A phenylalanine sits on one helix of this bacterial helix-turn-helix domain protein, its aromatic ring surrounded by a mix of greasy and positively charged side chains. Here a 75-residue minibinder is fitted to that surface. All structures and binding effects are computed, and only experiments could confirm them.

Target: MPVIDVKATGNNIKNIIRSKGFKISDVQARCGFNTPQAIFKWMRGDAVPTIDNLIILADMFDTPIDKIIIVTRI

Starting binder: QANAANANELSIDELDDFMDLVDEVEAQGKGDSPVVAAVKEVLDMDDEEEDEEADRVWWSKLLSVYQALKALLAA

This is the structural model for those sequences.
Amino acid sequence: MPVIDVKATGNNIKNIIRSKGFKISDVQARCGFNTPQAIFKWMRGDAVPTIDNLIILADMFDTPIDKIIIVTRI
Amino acid sequence: QANAANANELSIDELDDFMDLVDEVEAQGKGDSPVVAAVKEVLDMDDEEEDEEADRVWWSKLLSVYQALKALLAA
């Protein structure tokens, strides 16, 4: 059964932001967030981006959604 | 209004360090510290206000907690 590894997904998002040279404010502005709280929650593994957020991230990161979300089988 | 670089904004590397410091404090058995409680309050803020000051307030709180974590581990 496929499940999202929330902590691994958050760590992957963090690594992509770093490797692509973005700032947190760049991601925040692209997603239309008033604060970076949601992004920090993703990085901590406390939340997964919504589908709408993932579409924006995939475009910004030039990375397919299935390479942003980390899925494991149980 | 544009959320250009805030003077209190942590870099991705500083945020990574912040998260590592939280883990270190908990590993040292200091998880009951008021500083760790403050970290959890920032992470659990339901404050998604559309207020133009919300970004500045969030970064200010996070920066304060980050500096407190560093001080706690230096003691």
């Amino acid at each position: 059964m496929p499940v999202i590894d929330v902590k691994a997904t958050g760590n992957n998002i963090k690594n992509i932001i770093r490797s692509k040279g973005f700032k947190i404010s760049d991601v925040q502005a692209r997603c239309g967030f008033n604060t970076p709280q949601a992004i920090f929650k993703w990085m901590r593994g406390d939340a997964v981006p919504t589908i709408d957020n993932l579409i924006i991230l995939a475009d910004m990161f030039d990375t397919p959604i299935d390479k942003i979300i980390i899925v494991t089988r149980i | 209004q544009a959320n250009a670089a805030n003077a209190n904004e942590l870099s991705i590397d500083e945020l990574d360090d912040f998260m590592d410091l939280v883990d270190e404090v908990e590993a040292q058995g200091k998880g009951d510290s008021p500083v760790v409680a403050a970290v959890k309050e920032v992470l659990d803020m339901d404050d998604e206000e559309e207020d133009e000051e919300a970004d500045r307030v969030w970064w200010s709180k996070l920066l304060s907690v980050y500096q407190a974590l560093k001080a706690l581990l230096a003691a």

Every swap is in the binder. Each mutant is compared with the reference, the best design so far, and its swaps are kept only if it becomes the new reference.

## Asp16Met

What does Asp16Met, in the first helix, do to the starting design?

Prediction: It ranks far lower. Asp16 forms salt bridges with the target's Lys14 and Arg18, which neutral methionine cannot replace. The mutant has no reliable bound position, so blaming those bridges remains an inference.

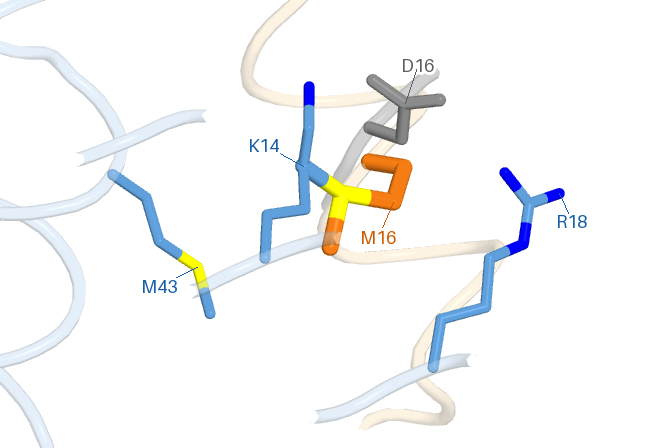
Asp16Met by target Lys14, Arg18 and Met43, with the old side chain gray, the new one orange and target residues blue. Throughout, dashed lines are the polar contacts of just the one model drawn; the text goes by what most predictions agree on, which may be fewer bonds.

## Leu15Gln and Asp47Leu

How does Leu15Gln combine with the loop swap Asp47Leu?

Prediction: The modelled interaction gets stronger, making this the reference. Leu15 touches the target's Ile24, Phe40 and Met43, while Gln15 keeps only Phe40. Leu47 rests against target Gln37, which aspartate merely grazes. The whole binder also shifts, and neither swap can be credited alone.

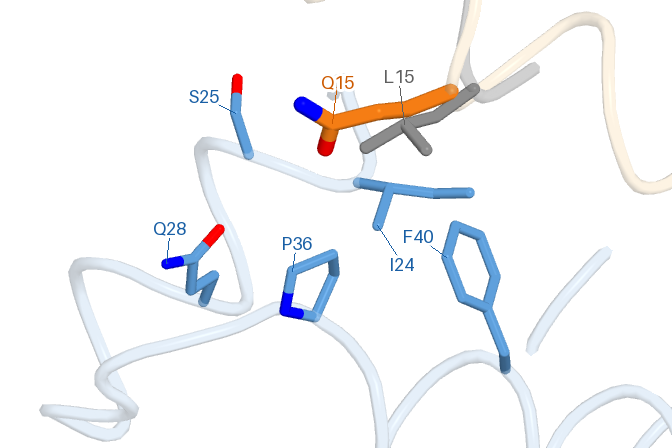
Leu15Gln near target Ile24 and Phe40, with the old binder overlaid on the new pose.

## Asp16Phe and Leu47Asp

What if Asp16Phe accompanies the reversal Leu47Asp?

Prediction: The pair is predicted to weaken binding. Phe16 lies against target Arg18 and Ile24, but gives up aspartate's hydrogen bonds and its salt bridge to target Lys23. Asp47 still contacts target Gln37. Either swap could be responsible.

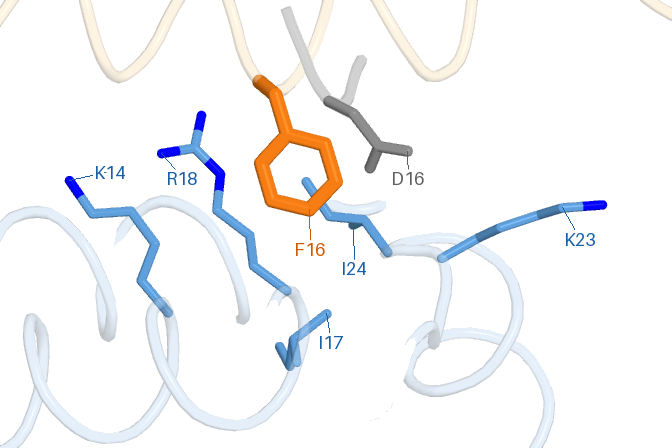
Asp16Phe among target Lys14, Ile17, Arg18, Lys23 and Ile24.

## Met19Lys and Trp58Ile

How do Met19Lys and the third-helix swap Trp58Ile fare?

Prediction: They rank far lower, with no dependable bound structure. In the reference, Met19 touches target Phe40, Met43 and Arg44, and Trp58 spans target Thr35, Pro36, Gln37 and Phe40. Burying a positive charge near arginine or losing the broad tryptophan ring could each be costly.

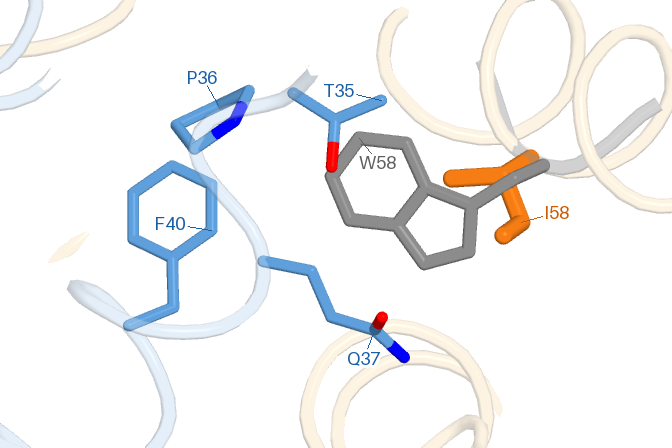
Trp58Ile by target Thr35, Pro36, Gln37 and Phe40, overlaid on the earlier design's pose.

## Ile12Asp

What happens with Ile12Asp, in the first helix?

Prediction: Binding is predicted to improve greatly, and this becomes the reference. Isoleucine simply leans on target Lys23 and Ser25. Aspartate keeps the lysine contact and hydrogen-bonds to the serine, suggesting that this polar spot suits an acceptor. Elsewhere, binder Val22 reaches target Arg44, although two salt bridges disappear.

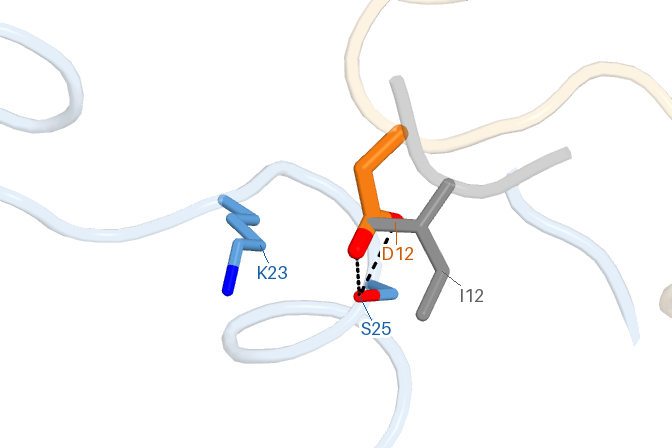
Ile12Asp beside target Lys23 and Ser25.

## Asp12Leu

And Asp12Leu at the same position?

Prediction: The modelled interaction gets much weaker. Leucine loses target Lys23 and only brushes Ser25, with no side-chain group able to hydrogen-bond. Both hydrophobic residues tried here trail aspartate, which points to polarity as the difference.

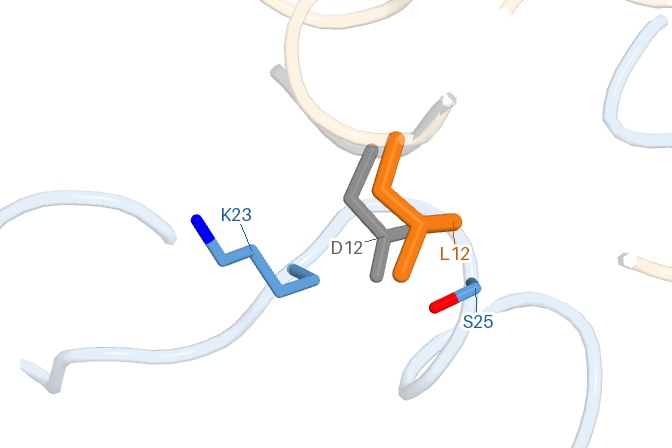
Asp12Leu beside target Lys23 and Ser25.

## Glu26Gln

Does Glu26Gln, further along the first helix, matter?

Prediction: The swap is predicted to be harmless, and the reference stays. Glu26 hardly reaches target Arg44, and glutamine makes no lasting contact, so this charge probably contributes little.

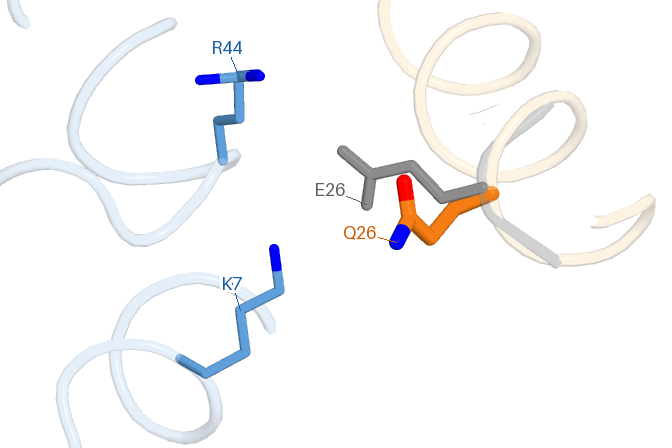
Glu26Gln with target Lys7 and Arg44.

## Gln15Ile

What about a branched, greasy side chain, through Gln15Ile?

Prediction: It is predicted to impair binding severely. Isoleucine adds target Ile24 and Pro36 to glutamine's Phe40 contact, but binder Met19 loses target Met43 and binder Val22 loses target Arg44. The extra local packing may come at the expense of how the whole helix sits.

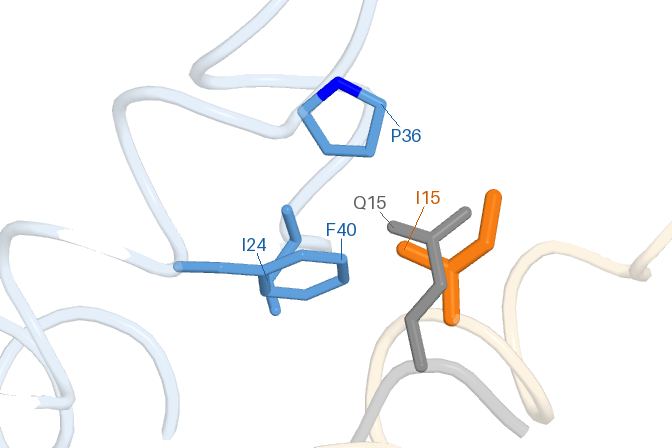
Gln15Ile among target Ile24, Pro36 and Phe40.

## Phe18Tyr and Leu47Ile

What follows from two conservative swaps, Phe18Tyr and Leu47Ile?

Prediction: This mutant ranks far lower. Position 18 still meets target Phe40, and position 47 still meets target Thr35 and Gln37. Binder Val22 slips off target Arg44, but the contacts hardly explain so large a drop.

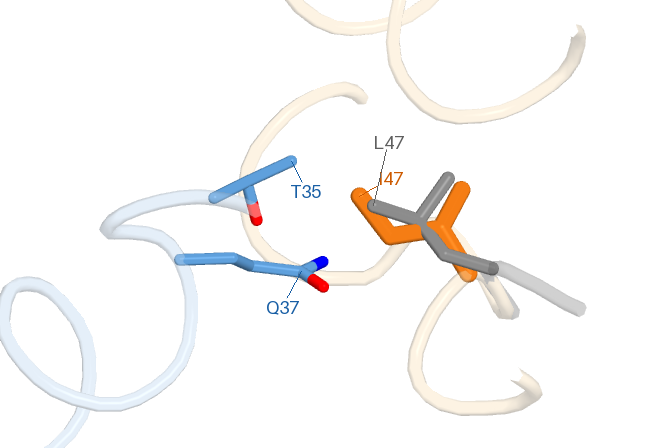
Leu47Ile beside target Thr35 and Gln37.

## Asp44Leu

How does the second helix take Asp44Leu?

Prediction: The modelled interaction is essentially unchanged, so the swap is not kept. Aspartate skims target Gln37 and Lys41, while leucine settles against target Asp46. Neither arrangement seems to count for much.

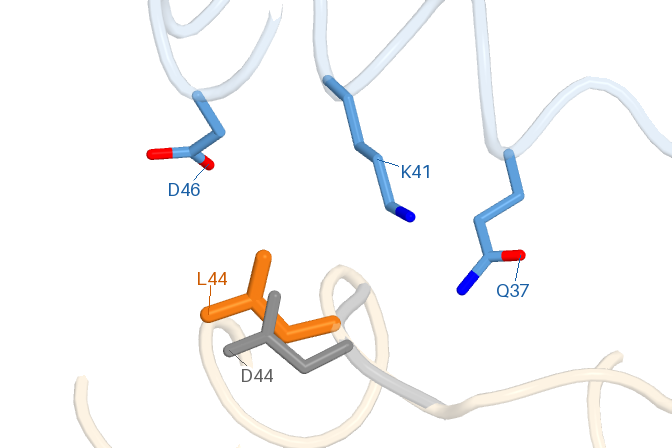
Asp44Leu near target Gln37, Lys41 and Asp46.

## Phe18Tyr

What does Phe18Tyr do by itself?

Prediction: It is predicted to be harmful. Tyrosine keeps the contact with target Phe40, yet binder Val22 again loses target Arg44. The added hydroxyl may fit poorly in this hydrophobic cluster. The drop is smaller than with the pair, suggesting that Leu47Ile adds its own cost there.

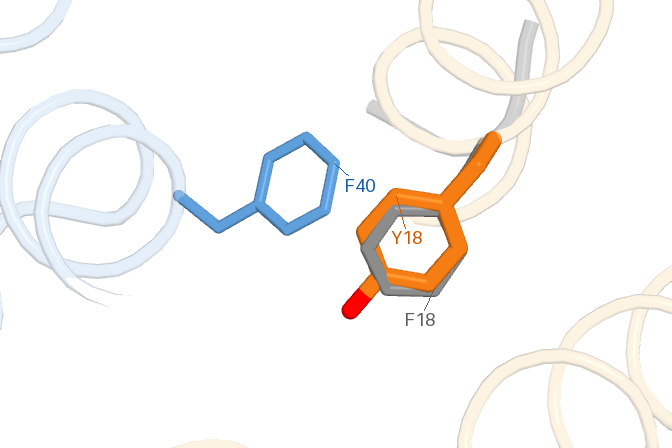
Phe18Tyr beside target Phe40.

## Gln15Asn and Val42Ala

What comes of shortening two side chains, with Gln15Asn and Val42Ala?

Prediction: The modelled interaction weakens sharply. Asn15 touches target Ile24 as well as Phe40, and Ala42 preserves a backbone hydrogen bond to target Gln37. Binder Val22 loses target Arg44. Glutamine's length may matter, but so may valine's bulk within the second helix.

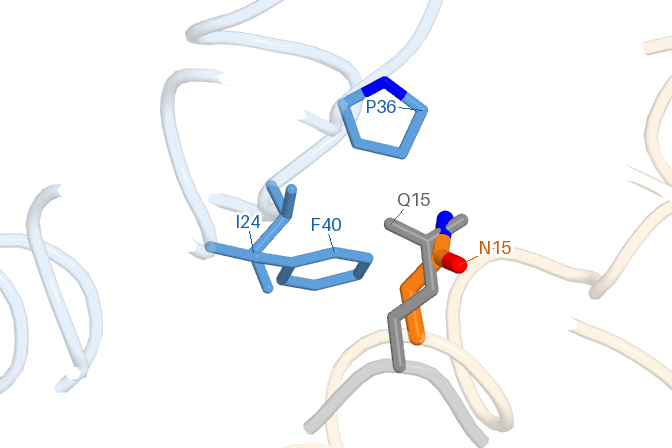
Gln15Asn among target Ile24, Pro36 and Phe40.

## Leu62Ala

What is the effect of Leu62Ala, in the third helix?

Prediction: It ranks much lower. Leucine rests on target Phe40, whereas alanine has no stable contact with the target. Removing three carbons could also leave a gap in the binder's own hydrophobic packing.

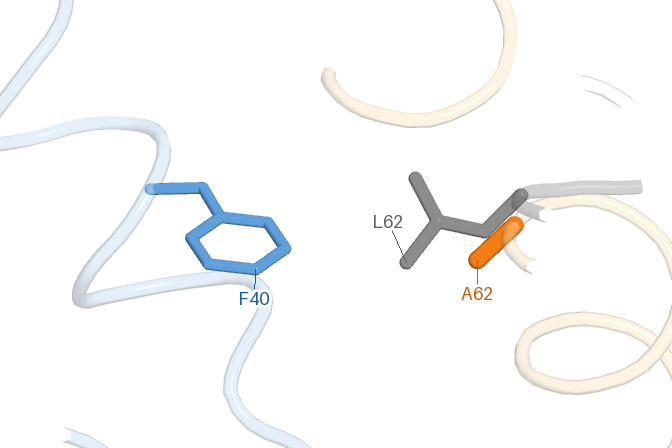
Leu62Ala beside target Phe40.

## Met45Ala and Leu47Val

How does the loop respond to Met45Ala with Leu47Val?

Prediction: Together they are predicted to impair binding. Ala45 retains the backbone hydrogen bond to target Gln37, but the shorter Val47 loses target Thr35 and scarcely reaches Gln37. That lost reach is a plausible cause, though methionine's removal is not tested separately.

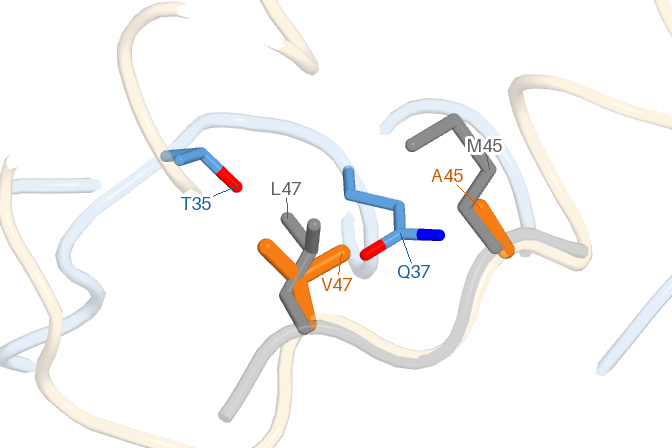
Leu47Val and Met45Ala near target Thr35 and Gln37.

## Leu62Val

Back in the third helix, what does Leu62Val do?

Prediction: It ranks about level, leaving the reference in place. Valine loses target Phe40 just as alanine does, so that contact alone cannot explain alanine's result. Valine may retain enough bulk to support the binder, and a salt bridge gained between binder Asp20 and target Lys14 may compensate.

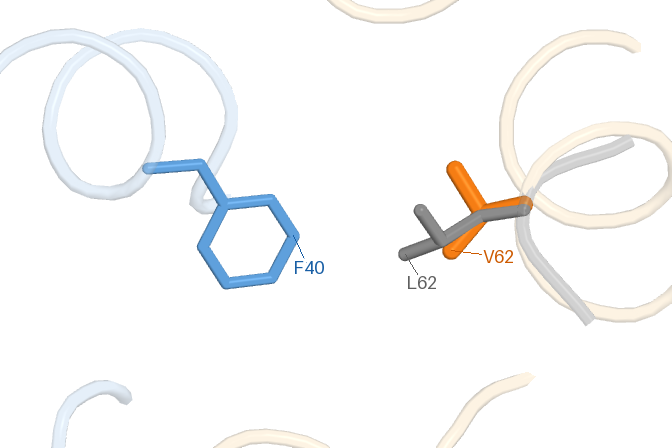
Leu62Val beside target Phe40.

## Asp16Met and Val22Ile

What happens when Asp16Met returns alongside Val22Ile?

Prediction: The pair is predicted to strengthen binding and becomes the reference. By now Asp16 has no salt bridges, only a backbone hydrogen bond with target Arg18. Met16 nestles among the target's Lys14, Ile17, Arg18, Ile24 and Met43, while binder Asp20 pairs with Lys14. Ile22 maintains the contact with target Arg44.

Neither swap is isolated here. Still, the contrast with the first mutant suggests that methionine suits the shifted pose, where aspartate has less to lose.

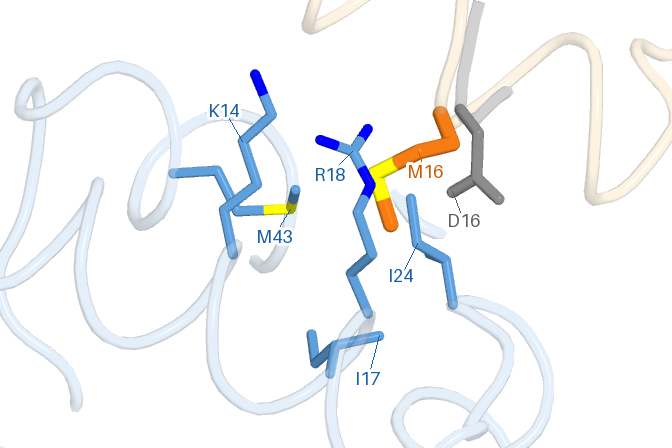
Asp16Met among target Lys14, Ile17, Arg18, Ile24 and Met43.

## What the target wants

That last mutant is the overall best. It carries Ile12Asp, Leu15Gln, Asp16Met, Val22Ile and Asp47Leu, has a confidently modelled interface and ranks far above the start.

Final binder: QANAANANELSDDEQMDFMDLIDEVEAQGKGDSPVVAAVKEVLDMDLEEEDEEADRVWWSKLLSVYQALKALLAA

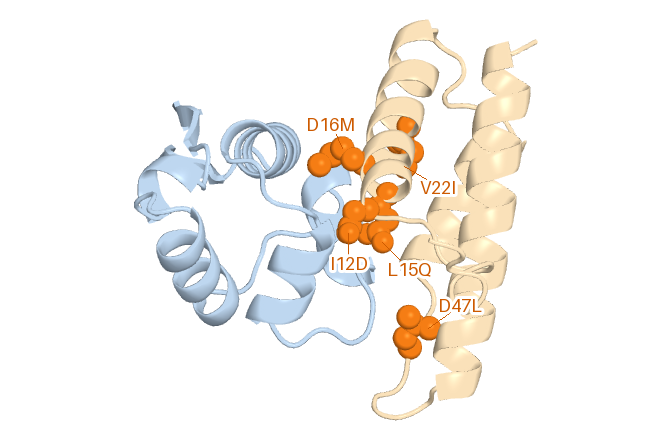
The final complex, with the target pale blue, the binder pale orange and side chains that differ from the start as orange spheres.

The predictions favor a hydrophobic cluster around the target's Phe40, supplied by binder Phe18, Met19, Trp58 and leucine or valine at 62. Beside it, they favor glutamine at binder position 15 and, in the final pose, methionine at 16 with isoleucine at 22.

At the rim, the favored design uses Asp12 to hydrogen-bond with target Ser25, Asp20 and Asp23 to pair with target Lys14, and Leu47 to cover target Thr35 and Gln37. Binder positions 26 and 44 tolerate the swaps tried.

The predictions argue against greasy side chains at binder position 12, isoleucine at 15, tyrosine at 18, alanine at 62 and Met19Lys combined with Trp58Ile. They also favor judging each swap in its current pose, since a residue's partners change as the binder moves.